Fitting a minibinder to a bacterial thioesterase

A tryptophan, bulkiest of the amino acids, sits in a helix at one side of this site on a thioesterase from Betaproteobacteria. Nearby runs a strand of small hydrophobic side chains, and beyond it lie several arginines and lysines.

The target sequence: MVETARGTVHEWQRDHMGHINVRAYMEFFEEACWQLYSMLGLTASKLRAGAVHLAAVQQNIRYSKELYPGDTVAVRSLVLELRDKVLRFRHELVNTETGDVCADCEFTVVCLDPEARKSRPFPPETAERARVLMESPS

The starting minibinder, 72 residues long: SIPVKVIRLINKKGETAYIVQIEEDYYYKKDLEEAEEFIEKEGIKPEQISFFPIYALLLGLSKNGLFHEAEN

The two are predicted to dock like this:
Amino acid sequence: MVETARGTVHEWQRDHMGHINVRAYMEFFEEACWQLYSMLGLTASKLRAGAVHLAAVQQNIRYSKELYPGDTVAVRSLVLELRDKVLRFRHELVNTETGDVCADCEFTVVCLDPEARKSRPFPPETAERARVLMESPS
Amino acid sequence: SIPVKVIRLINKKGETAYIVQIEEDYYYKKDLEEAEEFIEKEGIKPEQISFFPIYALLLGLSKNGLFHEAEN
Repeated sequence: MVETARGTVHEWQRDHMGHINVRAYMEFFEEACWQLYSMLGLTASKLRAGAVHLAAVQQNIRYSKELYPGDTVAVRSLVLELRDKVLRFRHELVNTETGDVCADCEFTVVCLDPEARKSRPFPPETAERARVLMESPS
Repeated sequence: SIPVKVIRLINKKGETAYIVQIEEDYYYKKDLEEAEEFIEKEGIKPEQISFFPIYALLLGLSKNGLFHEAEN
């Protein structure tokens, strides 16, 4: 696994029960997604240039432990599978004090040709980099 | 028959788009009308279709990729 985000739970992320709200979990995972895409060579500038687009076509999130304002967290990520047109990866949100995995999210992402509006193979550089991130020690 | 998935994508701005998945191919449609027209054109019957709304953020397309070309 590789670290893809770090943060602190803030007071504005509190729900009415005093715990972190659901949107805050997804905000940490969103940051991690952008960092992971960059590590795969799919940087924001390349996506803005329009050579390829990405679409998340499945998201599976699990909540395991509560987080509170003031808690420090990190996201650790692993590429689960790369097929021709489909990338699957996992993010784990960890409380850095306790070591607990507090939530995790598995994503299925497809590469799209923006002109054809159809899935296309990921660039070869992305496939090579994905293989390295599948072999991360954990 | 071949199962077909229709996936509704929703971004942070509340904008929507659709992915129609047929086997290993994924087709992007800007709205429900385009998705329905594509389904009819391909001869896909209702019993083949599973519908999956995704209400979480579309992370790879949230900035520039999903909705802006068709609206210009």

Every structure and every change in binding here comes from computation, and none has been checked by experiment.

In the starting model, binder Tyr26 and Tyr28 pair their backbone with target Ser119 and Arg117, while binder Glu24 and Asp25 form salt bridges with target Arg83 and Lys85. Each mutant is made from the best binder so far, the incumbent, and compared with it.

1. Is I19M/Y27D predicted to help or hurt binding? Result: It hurts badly in the prediction, and the starting design stays. In the incumbent, Ile19 on the binder's second strand touches target Val57, and Tyr27 on its third lies against target Lys118. The mutant cannot be placed reliably, so its contacts are unknown. Trading an aromatic ring for a short acid may remove useful packing and unsettle the strand.

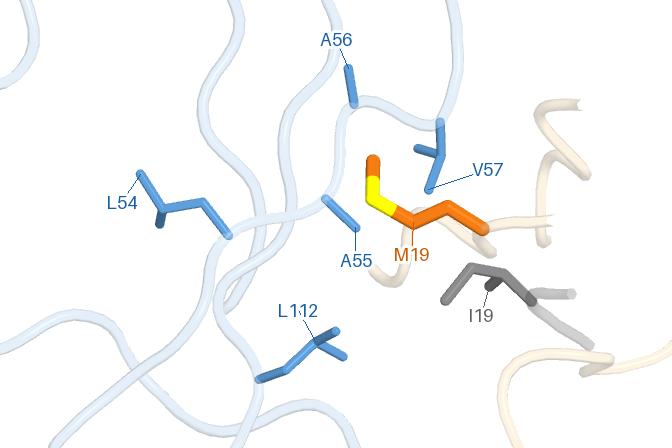
I19M overlaid on the incumbent's pose, with the old side chain gray, the new one orange, and target residues including Ala55, Val57 and Leu112 blue. These views use one predicted model apiece and draw its polar contacts as dashes; the discussion ignores those that don't recur across predictions.

2. Does L59P/K63S do anything to predicted binding? Result: Not really; it comes out about neutral and is not kept. In a binder loop, Pro59 rests on target Trp34, which the leucine only grazed. Ser63 removes a positive charge near target Arg48 but makes no lasting contact. Both look favorable, so the contacts leave the tie unexplained.

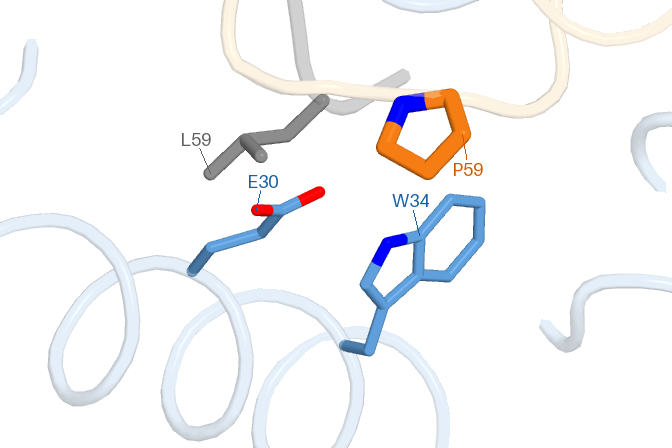
L59P beside target Glu30 and Trp34, with the old binder overlaid on the new pose.

3. Is the N11D/Y28L/A56Q/L66Q mutant expected to bind more tightly than the incumbent? Result: Yes, it is predicted to bind more tightly and becomes the incumbent. Binder loop residue 56 previously just brushed target Gln59; as glutamine it lies against target Ala56 and hydrogen bonds to its backbone. Binder Leu28 preserves the pairing with target Arg117, while positions 11 and 66 have no stable partner. The pose also shifts, bringing binder Leu9 onto target Ala55 and taking binder Ile19 and Leu61 off their partners. The new hydrogen bond plausibly helps, but no mutation is tested alone.

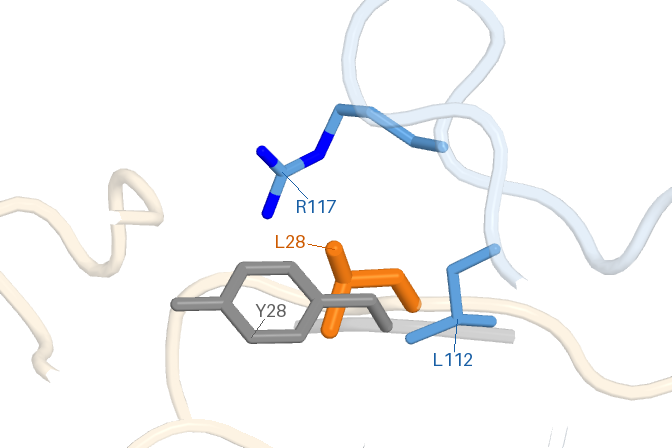
Y28L with target Leu112 and Arg117.

4. Would Y26F/Y27W/Q56L/E69D likely compromise the binder's hold? Result: Yes, the modelled hold weakens. The new rings at binder positions 26 and 27 keep the old contacts. Leu56, however, has no amide to bond with the backbone of target Ala56, and the shorter Asp69 loses touch with target Arg48. Binder Phe67 also leaves target His53 and Leu112. Any of these losses could contribute.

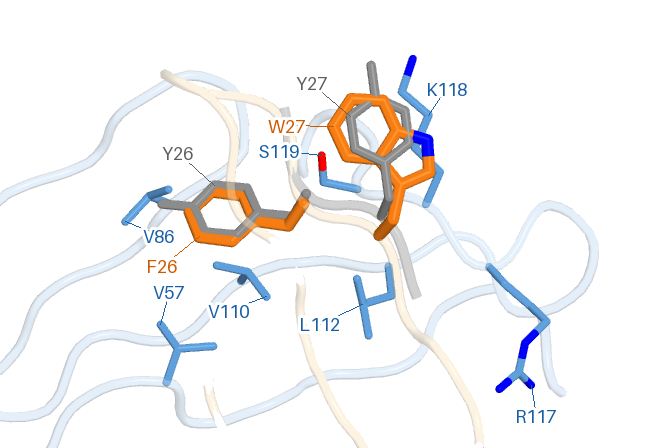
Y26F/Y27W among target Val57, Val86, Val110, Lys118 and Ser119.

5. Should we expect L28Y/L57Q/Q66I/E69Y to help or hurt? Result: It hurts predicted binding. The binder's loop residue Leu57 nestles among target Met26, Phe29, Glu30 and Phe107, whereas glutamine retains only Glu30. A polar amide probably suits this largely oily pocket poorly. Binder Ile66 picks up target His53, Tyr69 swaps target Arg48 for Leu47, and Tyr28 keeps the strand pairing.

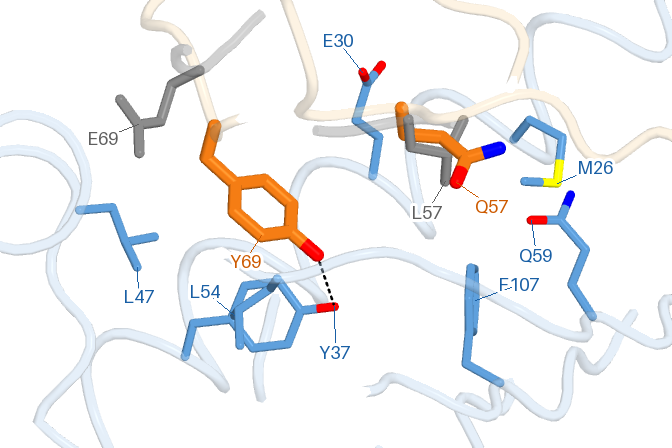
L57Q/E69Y with target Met26, Glu30, Leu47 and Phe107.

6. Does F52H/E69Y change computed binding at all? Result: Yes, it strengthens predicted binding, and both mutations are carried forward. Where the binder's loop residue Glu69 leaned on target Arg48, Tyr69 fits against Trp34, Leu47 and His53 and hydrogen bonds to the backbone of Leu54. Tyrosine offers a ring for the hydrophobic surface and a hydroxyl for the backbone, which is a likely explanation. Binder position 52 has no persistent contact before or after, though it could act indirectly.

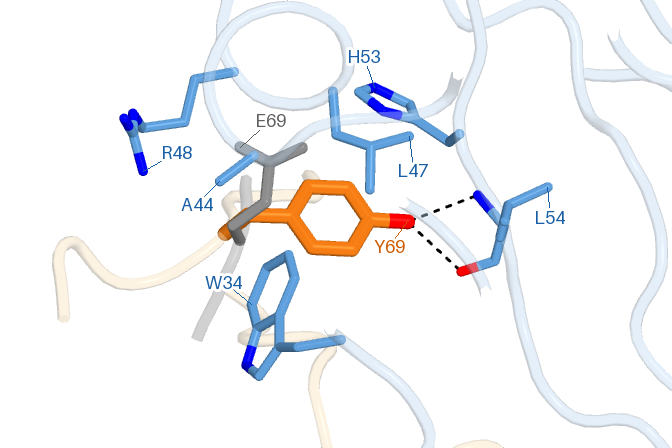
E69Y with target Trp34, Leu47, Arg48, His53 and Leu54.

7. Does the Y27F/L28A/L59F/E71L mutant bind more tightly than the incumbent in the model? Result: No, it is predicted to bind less tightly. Binder Phe27 and Ala28 keep their partners. In the loops, Phe59 exchanges target Ala55 for Tyr37, Leu47 and Leu54, and Leu71 adds target Ala44. The contacts offer no clear explanation, although binder Leu57 does slip away from target Phe29.

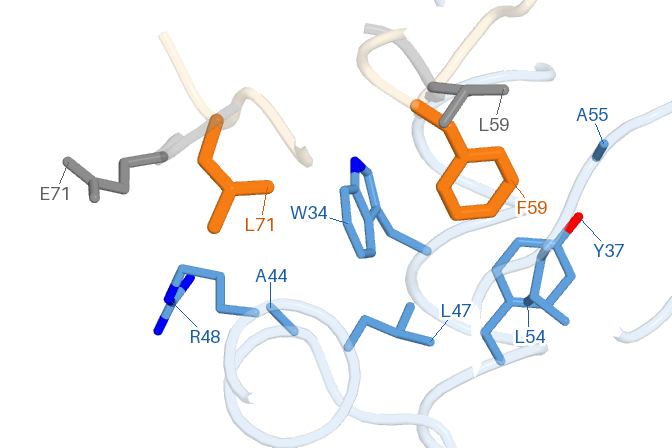
L59F/E71L near target Tyr37, Ala44, Leu47, Arg48 and Leu54.

8. Is E24Y/Y26R likely to loosen the binder's grip? Result: Yes, the predicted loss is large. No dependable pose emerges, so only the old contacts offer clues. Binder Glu24 supplied the charge that paired with target Arg83, and Tyr26 covered target Val57, Val86 and Val110. Arginine would bring a positive charge to that valine patch, in an already basic neighborhood, which is probably costly.

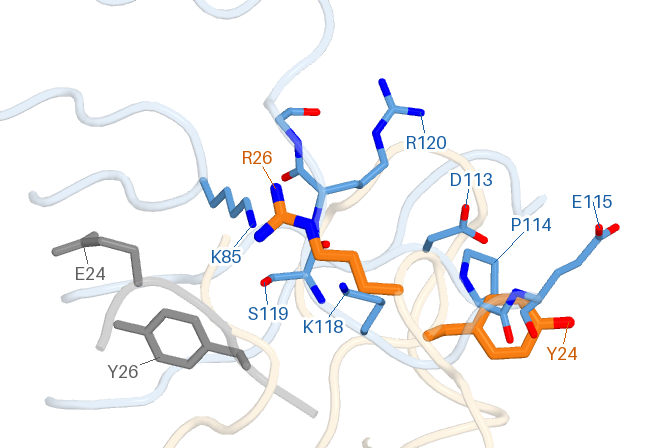
E24Y/Y26R overlaid on the incumbent's pose, near target Lys85, Lys118 and Ser119.

9. Does D25S/K30D/Y55H/F67Y help or hurt modelled binding? Result: It hurts, with a steep predicted drop. Binder Ser25 gives up the salt bridge to target Lys85. On the binder's sixth strand, Tyr67 loses the phenylalanine's contacts with target His53, Ala55 and Leu112. The pose shifts, and binder Leu57 and Leu58 shed some packing. Binder His55 keeps a backbone hydrogen bond to target Gln59 and Asp30 gains a salt bridge to target Arg117, apparently too little to compensate.

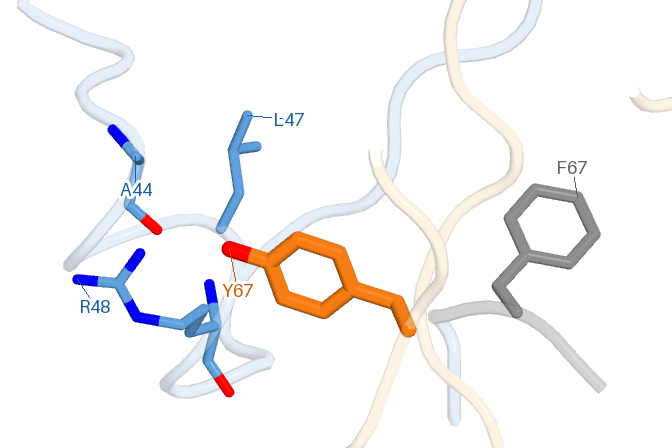
F67Y with target Ala44, Leu47 and Arg48, the old binder overlaid on the new pose.

10. Does K30E/Y69F have any predicted effect? Result: Yes, it weakens computed binding. Binder position 30 only skims target Arg117 with either charge. Phe69 still meets target Trp34 and Leu47 and adds Ala44 and Arg48, but it loses His53 and the hydrogen bond to the Leu54 backbone. This suggests that the tyrosine hydroxyl helps seat the ring.

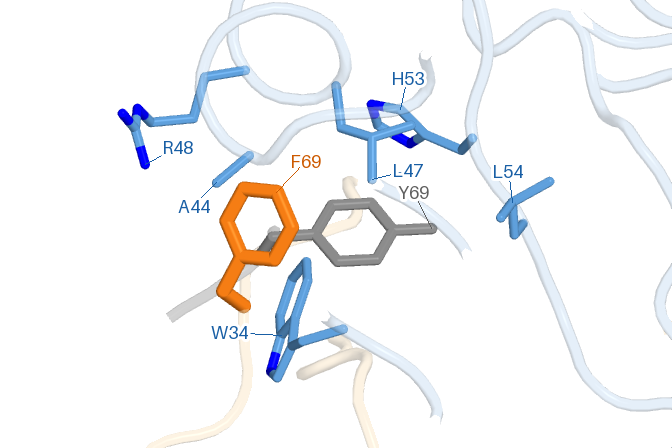
Y69F with target Trp34, Ala44, Leu47, Arg48, His53 and Leu54.

11. Is the E24V/I54V/Q56E/L58M mutant predicted to hold on more tightly than the incumbent? Result: No, far less tightly in the model. Binder Val24 cannot form the salt bridge to target Arg83. Loop residue Leu58 sat against target Glu30, Cys33, Trp34 and Tyr37, but methionine leaves that helix face and merely grazes target Leu54. Binder Val54 covers less of the target's strand, while Glu56 retains a backbone contact with target Ala56. The lost charge pair and helix packing are the likeliest causes.

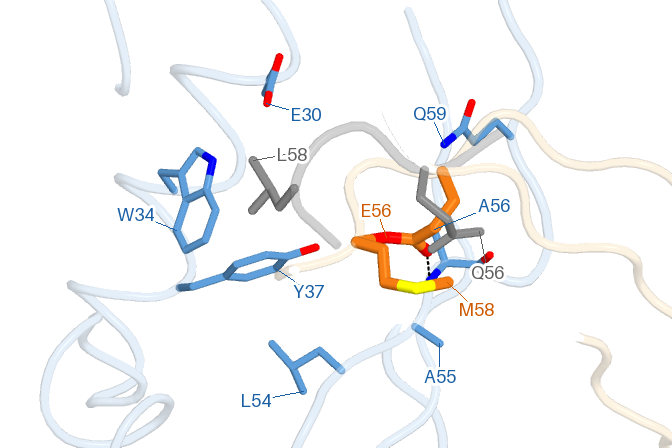
Q56E/L58M with target Glu30, Trp34, Tyr37, Leu54 and Ala56.

12. Would Y26F/I54V/L59A/F67L be likely to compromise the hold? Result: Unlikely; the hold is predicted to tighten, and this mutant becomes the incumbent. Binder Phe26 keeps the valine patch and the backbone bonds to target Ser119, and Val54 still spans target Ala56 to Gln59. Ala59 lets go of target Ala55, and Leu67 of target Leu112. Elsewhere, binder Asn64 gains a backbone hydrogen bond with target Arg117, while Gln66 lies along that arginine and bonds to the backbone of target Pro114. The smaller side chains may together let this region settle closer.

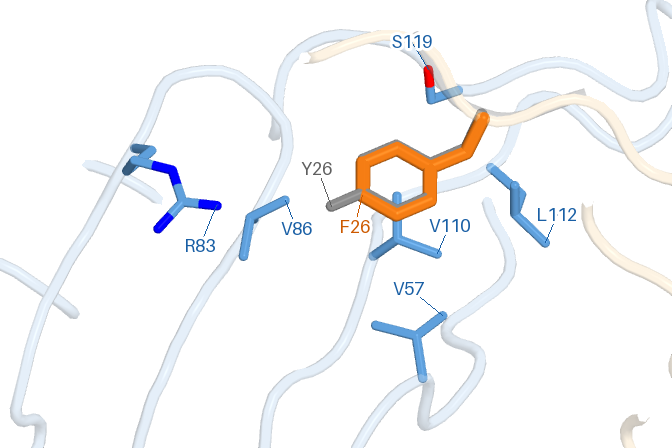
Y26F with target Val57, Val86, Val110 and Ser119.

13. Is E24D/Q66F expected to help or hurt? Result: It hurts predicted binding severely. Binder Asp24 still pairs with target Arg83. Phe66 touches target Pro114 but loses the glutamine's hydrogen bond there and its contact with target Arg117, and binder Leu57 parts from target Phe29. Those losses may matter, as may the shorter acid's geometry, but they do not clearly account for so large a drop.

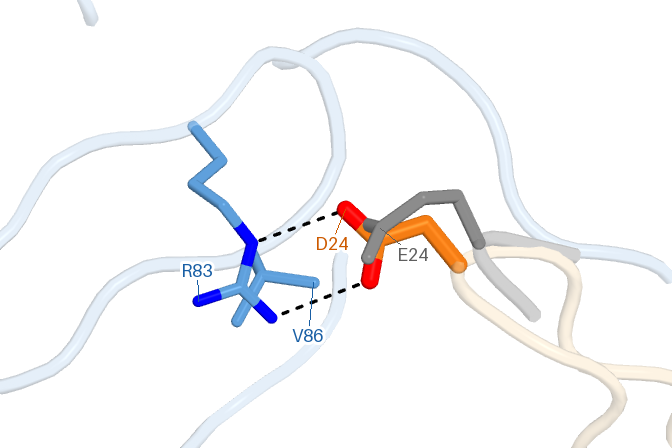
E24D with target Arg83 and Val86.

14. Does E24S/L28D/Q66W/Y69Q make any difference to modelled binding? Result: Yes, it is predicted to weaken it greatly. The mutant has no trustworthy placement. It removes the binder's acid facing target Arg83, the leucine against Arg117, the amide bonded to Pro114 and the ring beside Trp34. With so many anchors altered, the blame cannot be divided.

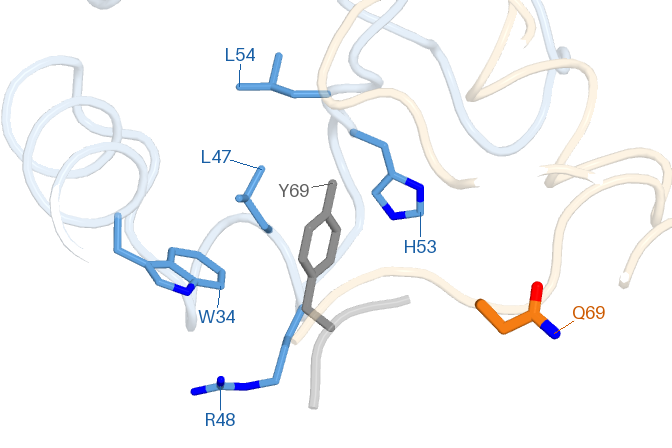
Y69Q overlaid on the incumbent's pose, with target Trp34, Leu47, His53 and Leu54.

15. Should the E24L/Q56S mutant be expected to bind more tightly than the incumbent? Result: No, its predicted binding is much weaker. Again the model settles on no reliable pose. Binder Leu24 has no charge for target Arg83, and Ser56 may be too short to reach the backbone of target Ala56 as glutamine did.

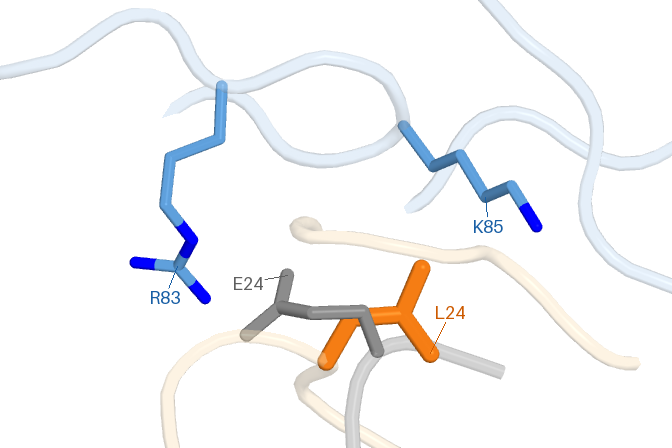
E24L overlaid on the incumbent's pose, with target Arg83 and Lys85.

16. Would D25N/K30G/Q66N/L67F likely weaken the grip? Result: Yes, the computed grip loosens, and the incumbent stays. Binder Asn25 reduces the salt bridge with target Lys85 to a hydrogen bond, though it also touches Lys118. The shorter Asn66 bonds to target Arg117 instead of the Pro114 backbone. Binder Gly30 remains peripheral, and Phe67 regains target Leu112. The altered polar contacts may outweigh that extra packing.

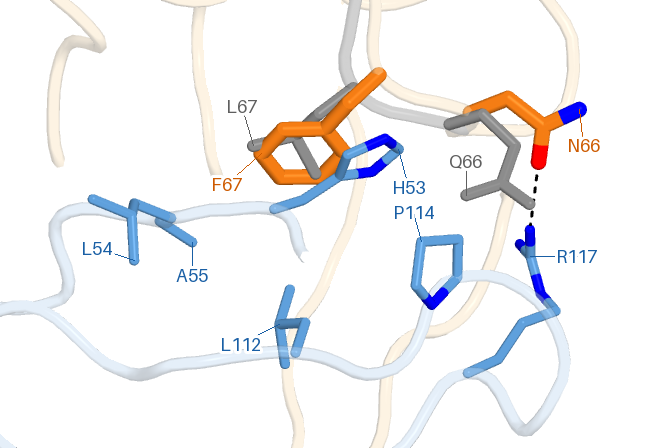
Q66N/L67F with target His53, Ala55, Leu112, Pro114 and Arg117.

The best design overall is mutant 12, which also inherits the mutations of mutants 3 and 6. It carries N11D/Y26F/Y28L/F52H/I54V/A56Q/L59A/L66Q/F67L/E69Y and is predicted to bind far better than the start, with a confidently modelled interface.

Its sequence: SIPVKVIRLIDKKGETAYIVQIEEDFYLKKDLEEAEEFIEKEGIKPEQISFHPVYQLLAGLSKNGQLHYAEN

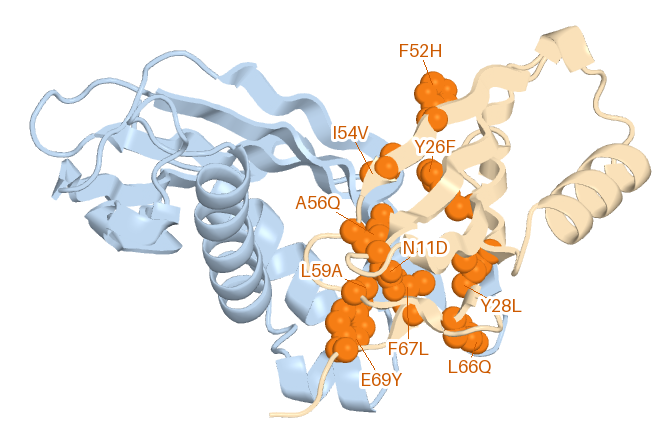
The final complex, with the target pale blue, the binder pale orange, and side chains that differ from the start as orange spheres.

So what does this target want? Because the mutations always come in groups, the preferences at single positions are inferences. The predictions favor a binder strand paired with target Arg117 and Ser119, carrying phenylalanine or tyrosine at position 26 over the valine patch and an aromatic at 27 against target Lys118. They favor leucines at binder 57 and 58, for the pocket around target Phe29 and the helix face around Trp34, and tyrosine at binder 69 to combine packing with a hydrogen bond. Valine or isoleucine at binder 54 and leucine or phenylalanine at 67 cover the target strand from His53 to Gln59.

Among polar residues, the predictions favor glutamines at binder 56 and 66, long enough to reach the target's backbone, and binder Glu24 and Asp25 opposite target Arg83 and Lys85. Every mutant that replaces Glu24 fares far worse, even the one with aspartate. The predictions argue against removing those acids, putting charges at binder 26 to 28, or disturbing the leucine pair, and they do not reliably reward extra hydrophobic bulk.